Nanobody mutations at an acetyltransferase interface

The target was ribosomal-protein-alanine acetyltransferase from Pseudidiomarina.

Target sequence: MSINSSKWSFGAAKAEHLAALTTIETEHYASEGYPEPLFYQALHQWPELLQVAYCNDQPAAYIMGAPATEHDTVWLMSVLVSNDYRGQGVGKKLMKHWLGCVEKLTFSTIKLTVDPTNTQAIQLYQALDFVELDLQKDYLGPGQHRLLMQRQALT

Starting nanobody, numbered sequentially along the chain: EVQLVESGGGLVQPGGSLRLSCAASGFSLNSNLRIGWVRRAPGKGEELVAYILPREGNTWYADSVKGRFTISADISKNTAYLQMNSLRVEDTAVYYCARSGRRPGADLGLDYWGQGTLVTVSS

In silico complex, binder last:
Amino acid sequence: MSINSSKWSFGAAKAEHLAALTTIETEHYASEGYPEPLFYQALHQWPELLQVAYCNDQPAAYIMGAPATEHDTVWLMSVLVSNDYRGQGVGKKLMKHWLGCVEKLTFSTIKLTVDPTNTQAIQLYQALDFVELDLQKDYLGPGQHRLLMQRQALT
Amino acid sequence: EVQLVESGGGLVQPGGSLRLSCAASGFSLNSNLRIGWVRRAPGKGEELVAYILPREGNTWYADSVKGRFTISADISKNTAYLQMNSLRVEDTAVYYCARSGRRPGADLGLDYWGQGTLVTVSS
Repeated sequence: MSINSSKWSFGAAKAEHLAALTTIETEHYASEGYPEPLFYQALHQWPELLQVAYCNDQPAAYIMGAPATEHDTVWLMSVLVSNDYRGQGVGKKLMKHWLGCVEKLTFSTIKLTVDPTNTQAIQLYQALDFVELDLQKDYLGPGQHRLLMQRQALT
Repeated sequence: EVQLVESGGGLVQPGGSLRLSCAASGFSLNSNLRIGWVRRAPGKGEELVAYILPREGNTWYADSVKGRFTISADISKNTAYLQMNSLRVEDTAVYYCARSGRRPGADLGLDYWGQGTLVTVSS
């Protein structure tokens, strides 16, 4: 008898789940996705900035950050929801959880880059109090611009 | 400006077929960017249906459509297609063409969406 098959939790990534995180990445980005060794390094260098949404103890979504050279600043490197779990609000809940982790770690500034034509992502980040900071022309190669966005701590 | 324009939706009986088209502009399908289809049925969230990496030819299908749907791309026409066979009532949805963002960066995966085309499967 199955009582309820969906139990959600948020927490740090675990070593046993690195391949699953890489699978989520590859589902969306294929050969351009972040490779498994990057997740391994994140787990061992800044584990609190690599957070996972778990469904029935299995990774369903992840968010990864890394400290900047400025002591009070962190980069949001990526956030993704597995194809199997899209449309359930998991990404937004994971973002809010991660923002709480960042505040507990004494980071007051978060930076990210996003395609300037990516209206959906920009609107999501603006709803989370990110603001547009600078347009970085040709950042990923000719014609491939990035929008730098920044969030300051709410206190 | 990235634009994705869907066409080919309509009313069809169960067991029938439809072919959806997605005309892309503002970027080339001769790239490493994924393009595919997401659907939204009444009262349900979004479901990723299928995608293709047009340069490499790699495809992915949701379990719910495997064996019935085929995604393809014509790079020379900058257009992706979804051939939908053996249609069922539960395939009724608005179908959106969508394209992935790029790495590195904080894009959300399938970030660029068209306006949608309605597919209705009913007797």

All structures and binding effects described here were predicted by computer, and none was measured.

The first candidate carried R102A in the binder's CDR3, where Arg102 formed a salt bridge with target Glu32, lay against Leu140 and hydrogen-bonded to Gln144. The mutation was predicted to stabilize the complex greatly and was carried forward. Ala102 only grazed target Tyr29, but binder Arg34 took over the salt bridge with Glu32, and binder Asn32 settled against Gln144. Removing the long side chain probably let these neighbours fit better.

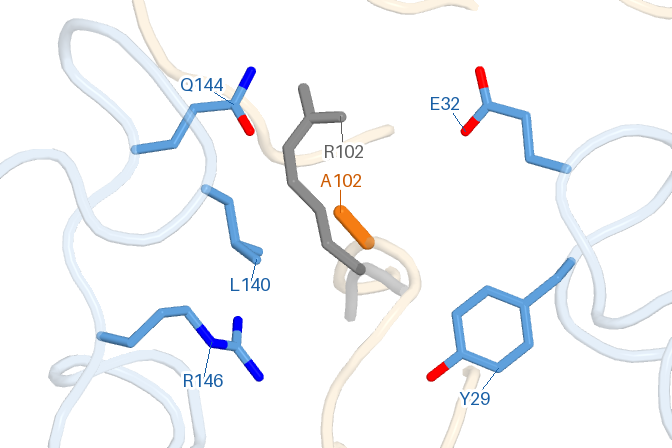
R102A near target Tyr29, Glu32 and Gln144, with the old side chain gray, the new one orange and target residues blue. Here and below, any dashes link polar atoms that lie close in one sampled model; the text follows the consensus of the predictions, so the two can differ.

CDR3 residue Leu108, which rested on target Ala121 and Leu124, was changed by L108D. Compared with the best design so far, this was predicted to destabilize the complex severely. No reliable binding pose emerged. A likely cause was the cost of stripping water from a carboxylate to place it against nonpolar side chains.

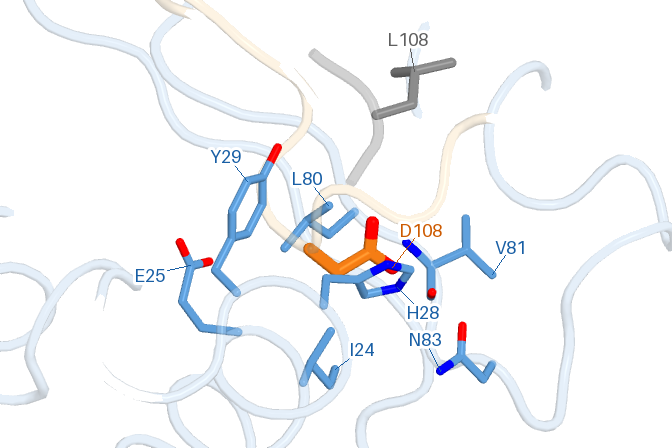
L108D, with the variant laid onto the earlier design's pose and target His28, Tyr29 and Leu80 drawn.

P104W replaced a CDR3 proline that touched target Tyr34 and Leu140. The prediction was a more stable complex, and the mutation joined R102A in the best design so far. Trp104 lay against target Tyr139, Leu140 and Arg146, and its backbone hydrogen-bonded to Arg146. The broad indole ring probably covered this patch more fully than proline could.

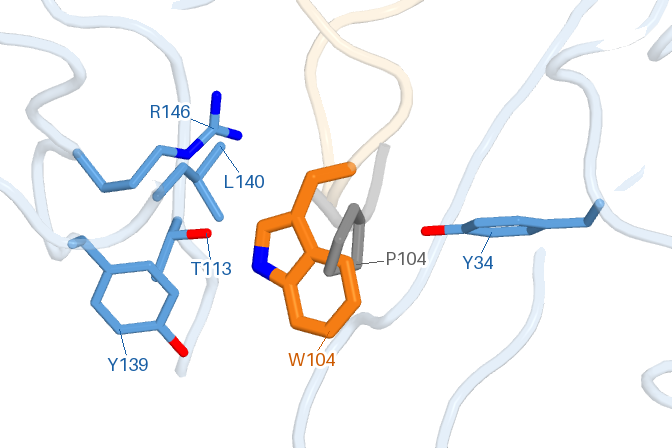
P104W beside target Tyr34, Tyr139, Leu140 and Arg146.

The next candidate, G109Q, added a side chain to a CDR3 glycine whose backbone hydrogen-bonded to target Tyr29. It was predicted to be strongly destabilizing. Gln109 formed hydrogen bonds with target His28, Arg86 and the backbone of Val81, but the binder shifted and its Arg34 lost the salt bridge to target Glu32. Making room for glutamine apparently cost more than the new bonds returned.

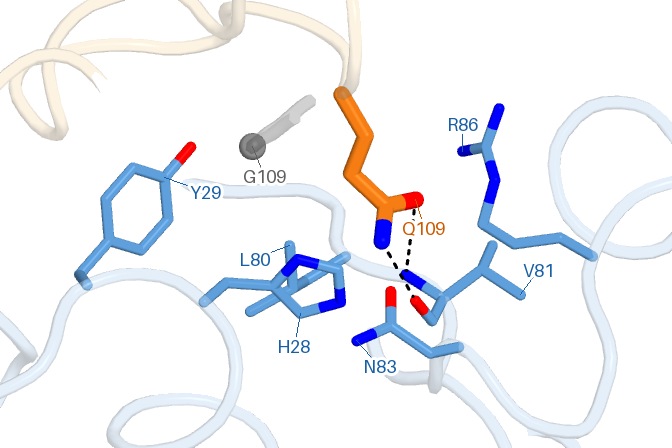
G109Q among target His28, Tyr29, Val81 and Arg86.

D107A removed a CDR3 carboxylate. Asp107 formed a salt bridge with target Arg146, touched Val114, and hydrogen-bonded to the backbone of Asp115 and, through its own backbone, to Asn118. A large destabilization was predicted, and the candidate could not be placed on the target with confidence. The salt bridge and side-chain hydrogen bond had probably outweighed any repulsion from the negative charge of Asp115.

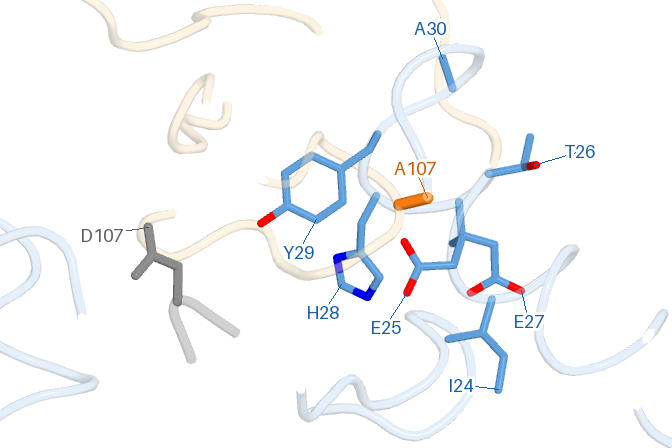
D107A, with the variant laid onto the earlier design's pose and target Glu25, His28 and Tyr29 drawn.

In A106E, the mutated CDR3 alanine had nestled against target Leu112 and Tyr125, with its backbone hydrogen-bonded to Tyr125 and to the backbone of Thr113. Glutamate was predicted to destabilize the complex greatly. There was no dependable pose to inspect, but the alanine's surroundings suggested too little room for a longer side chain.

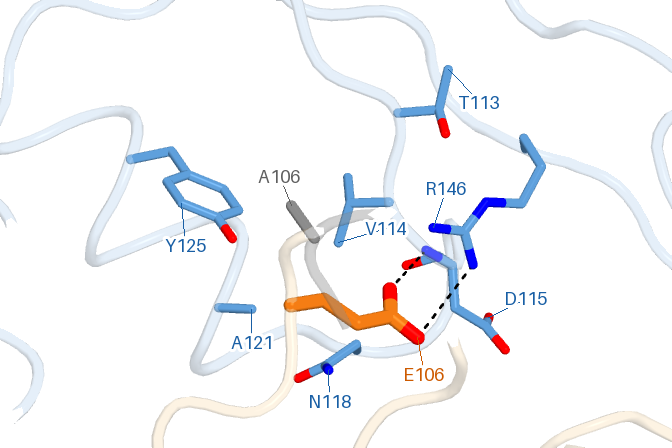
A106E with target Thr113, Val114, Ala121 and Tyr125.

G105F put an aromatic ring on the adjacent CDR3 glycine, which only brushed target Tyr34, Met77, Ser78, Thr113 and Arg146. The complex was predicted to be far less stable, and its arrangement was uncertain. Light contact need not mean spare room: the loop may have needed glycine's small size or unusual backbone freedom here.

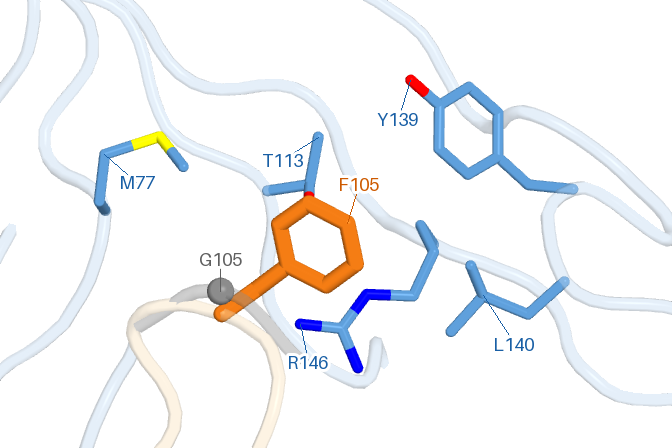
G105F near target Met77, Thr113 and Arg146.

Another candidate carried R103Y in CDR3. Arg103 formed a salt bridge with target Glu25, hydrogen-bonded to Tyr62 and Ser78, and lay along Tyr29, Gly33 and Tyr34. This mutation was predicted to destabilize the complex. Tyr103 kept the packing but lost the salt bridge and hydrogen bonds, suggesting that the site favored arginine's charged tip.

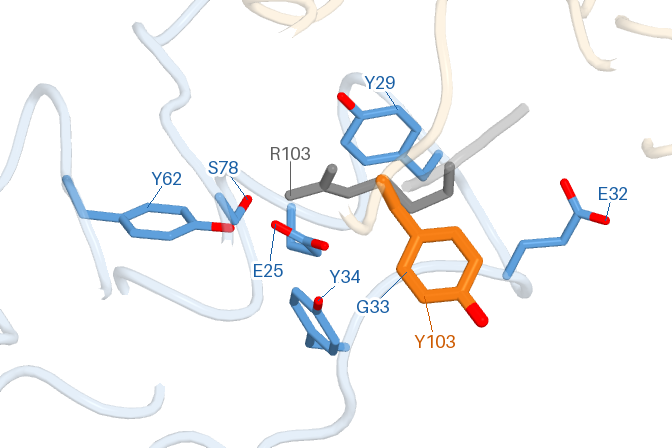
R103Y among target Glu25, Tyr29, Tyr34, Tyr62 and Ser78.

D107Q exchanged the binder aspartate paired with target Arg146 for a longer, neutral amide. It was predicted to destabilize the complex sharply, and no trustworthy pose resulted. Glutamine can form hydrogen bonds yet fared much like alanine, so the negative charge, perhaps along with aspartate's length, seemed to matter.

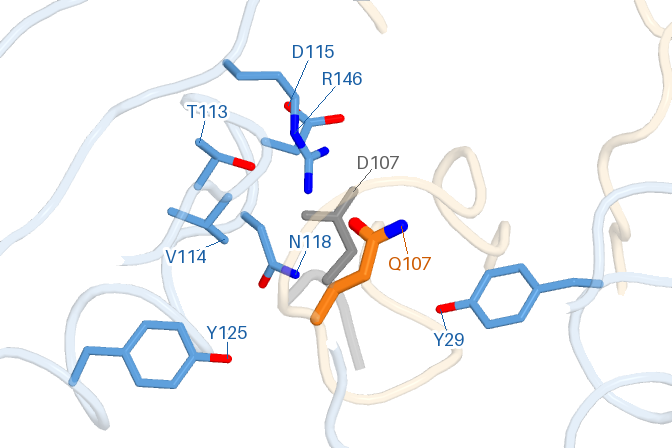
D107Q with target Val114, Asp115, Asn118 and Arg146.

S100L enlarged a CDR3 serine that made only glancing contact with target His28 and Tyr29. Predicted stability fell. Leu100 now leaned on Tyr29, while binder Arg34 lost its contact with that residue and binder Trp104 parted from target Tyr139. The leucine may have gained its contact at the expense of better ones.

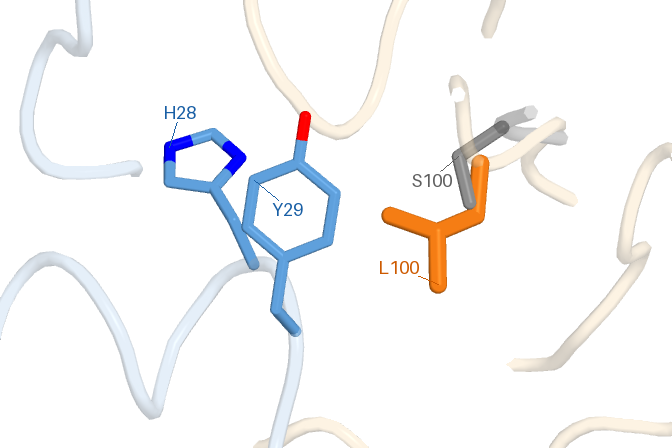
S100L next to target His28 and Tyr29.

In CDR1, N32Q lengthened an asparagine that rested against target Gln144. The complex was predicted to be about as stable as before, and the mutation was not kept. Gln32 added a hydrogen bond to Gln144, but binder Arg99 and Asp107 lost hydrogen bonds to target Thr117 and Asn118, respectively. Gains and losses plausibly cancelled.

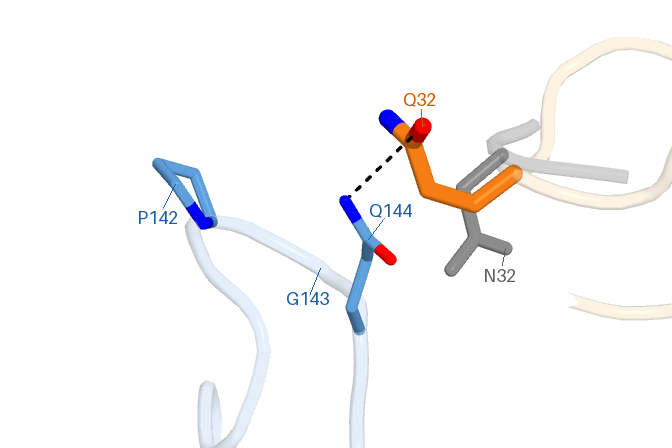
N32Q beside target Pro142, Gly143 and Gln144.

R99T shortened a CDR3 residue that hydrogen-bonded to the backbone of target Thr117. The candidate was predicted to form a much less stable complex, with no well-defined pose. That bond alone hardly explained so large an effect; Arg99 may also have supported the loop's shape.

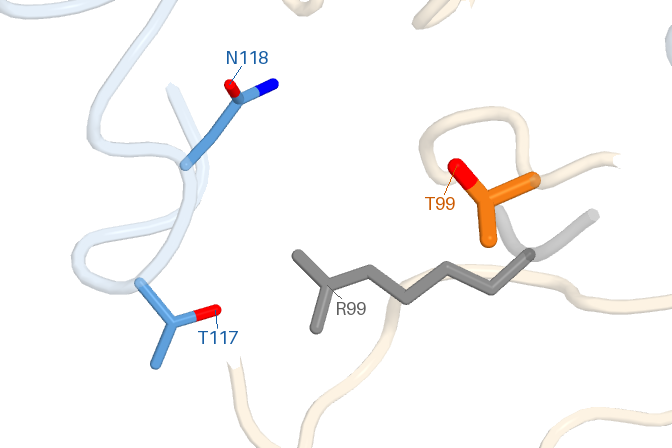
R99T near target Thr117 and Asn118.

With A106F, an aromatic side chain replaced the binder alanine lying against target Leu112 and Tyr125. Severe destabilization was predicted, and the binder's placement was unreliable. Since nonpolar phenylalanine and charged glutamate both fared badly, size was the likeliest shared problem.

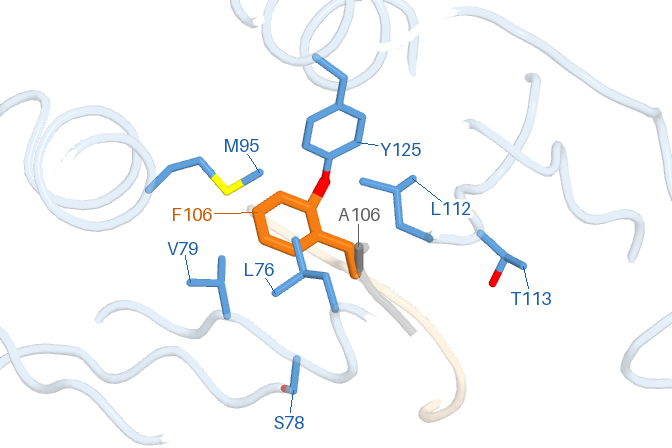
A106F among target Leu76, Val79, Leu112 and Tyr125.

R34Y changed the CDR1 arginine that lay on target Tyr29 and formed a salt bridge with Glu32. Tyrosine was predicted to destabilize the complex greatly. The new ring touched target His28 and Ala30 instead, and binder framework residue Glu46 lost its contacts with target Asn83 and Asp84. The new packing probably could not repay the lost charge pair.

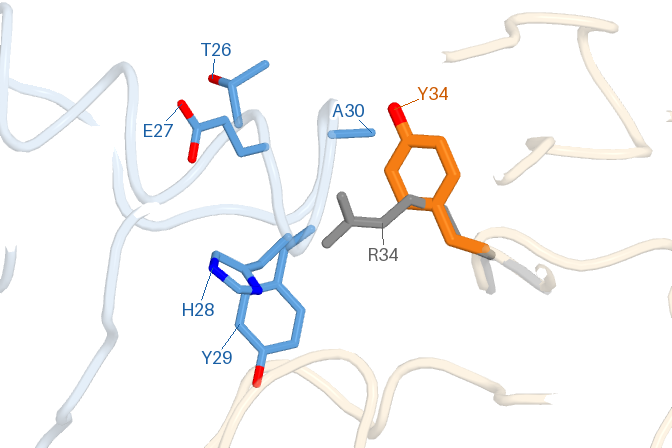
R34Y, with the old binder laid onto the new pose and target His28, Tyr29 and Ala30 drawn.

The candidate L110E placed a charge where a CDR3 leucine had rested on target His28 and hydrogen-bonded to it through the backbone. Predicted stability dropped steeply. Glu110 lost both interactions and only skimmed target Arg86 and Gln120. The carboxylate presumably preferred water to the surface that leucine had covered.

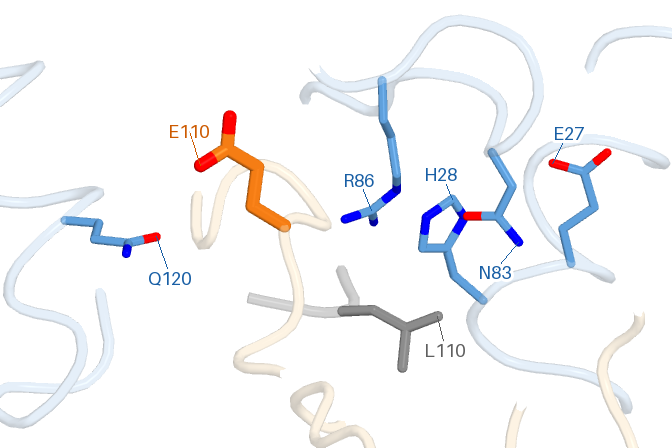
L110E near target His28, Arg86 and Gln120.

G109T introduced a short, branched side chain at the binder glycine whose backbone bonded to target Tyr29. This was predicted to destabilize the complex heavily. Thr109 lost that hydrogen bond and scarcely reached target Val81 and Arg86. Together with G109Q, the result suggested that this turn of the loop depended on glycine's compactness or flexibility.

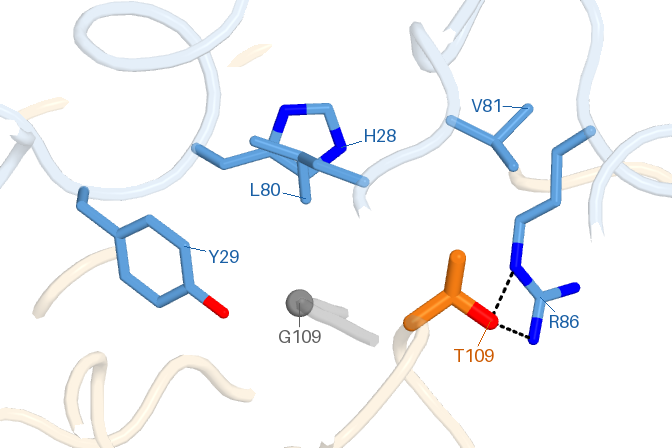
G109T with target Tyr29, Val81 and Arg86.

The best design overall carried R102A+P104W. It was predicted to form a far more stable complex than the starting nanobody, although confidence in its modelled interface was only moderate.

Final sequence: EVQLVESGGGLVQPGGSLRLSCAASGFSLNSNLRIGWVRRAPGKGEELVAYILPREGNTWYADSVKGRFTISADISKNTAYLQMNSLRVEDTAVYYCARSGARWGADLGLDYWGQGTLVTVSS

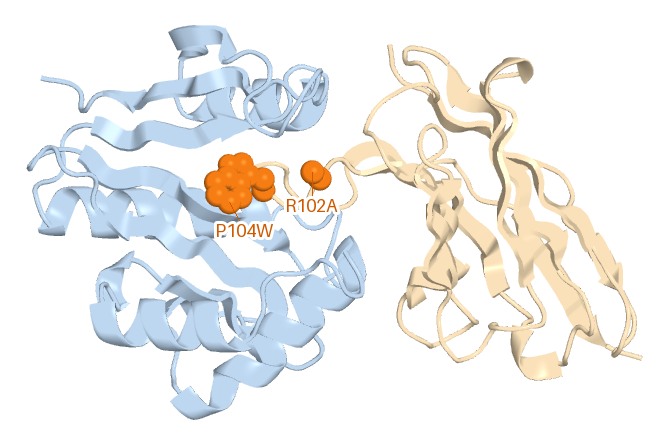
The whole final complex, with the target pale blue, the binder pale orange and the side chains of R102A+P104W as orange spheres.

The predictions favored an interface carried mainly by CDR3, with charges matched to the target: binder Arg103 to Glu25, binder Asp107 to Arg146 and, from CDR1, binder Arg34 to Glu32. They also favored a broad aromatic at binder position 104 against target Tyr139, Leu140 and Arg146, leucines at binder positions 108 and 110, and arginine at 99. Other binder positions did best when small, with alanine at 102 and 106 and glycine at 105 and 109, while position 32 accepted either amide. The changes to avoid, by these predictions, were neutralizing the paired charges, making the leucines acidic, shortening Arg99, and adding bulk at binder positions 100, 105, 106 or 109, even where the larger side chain made new contacts.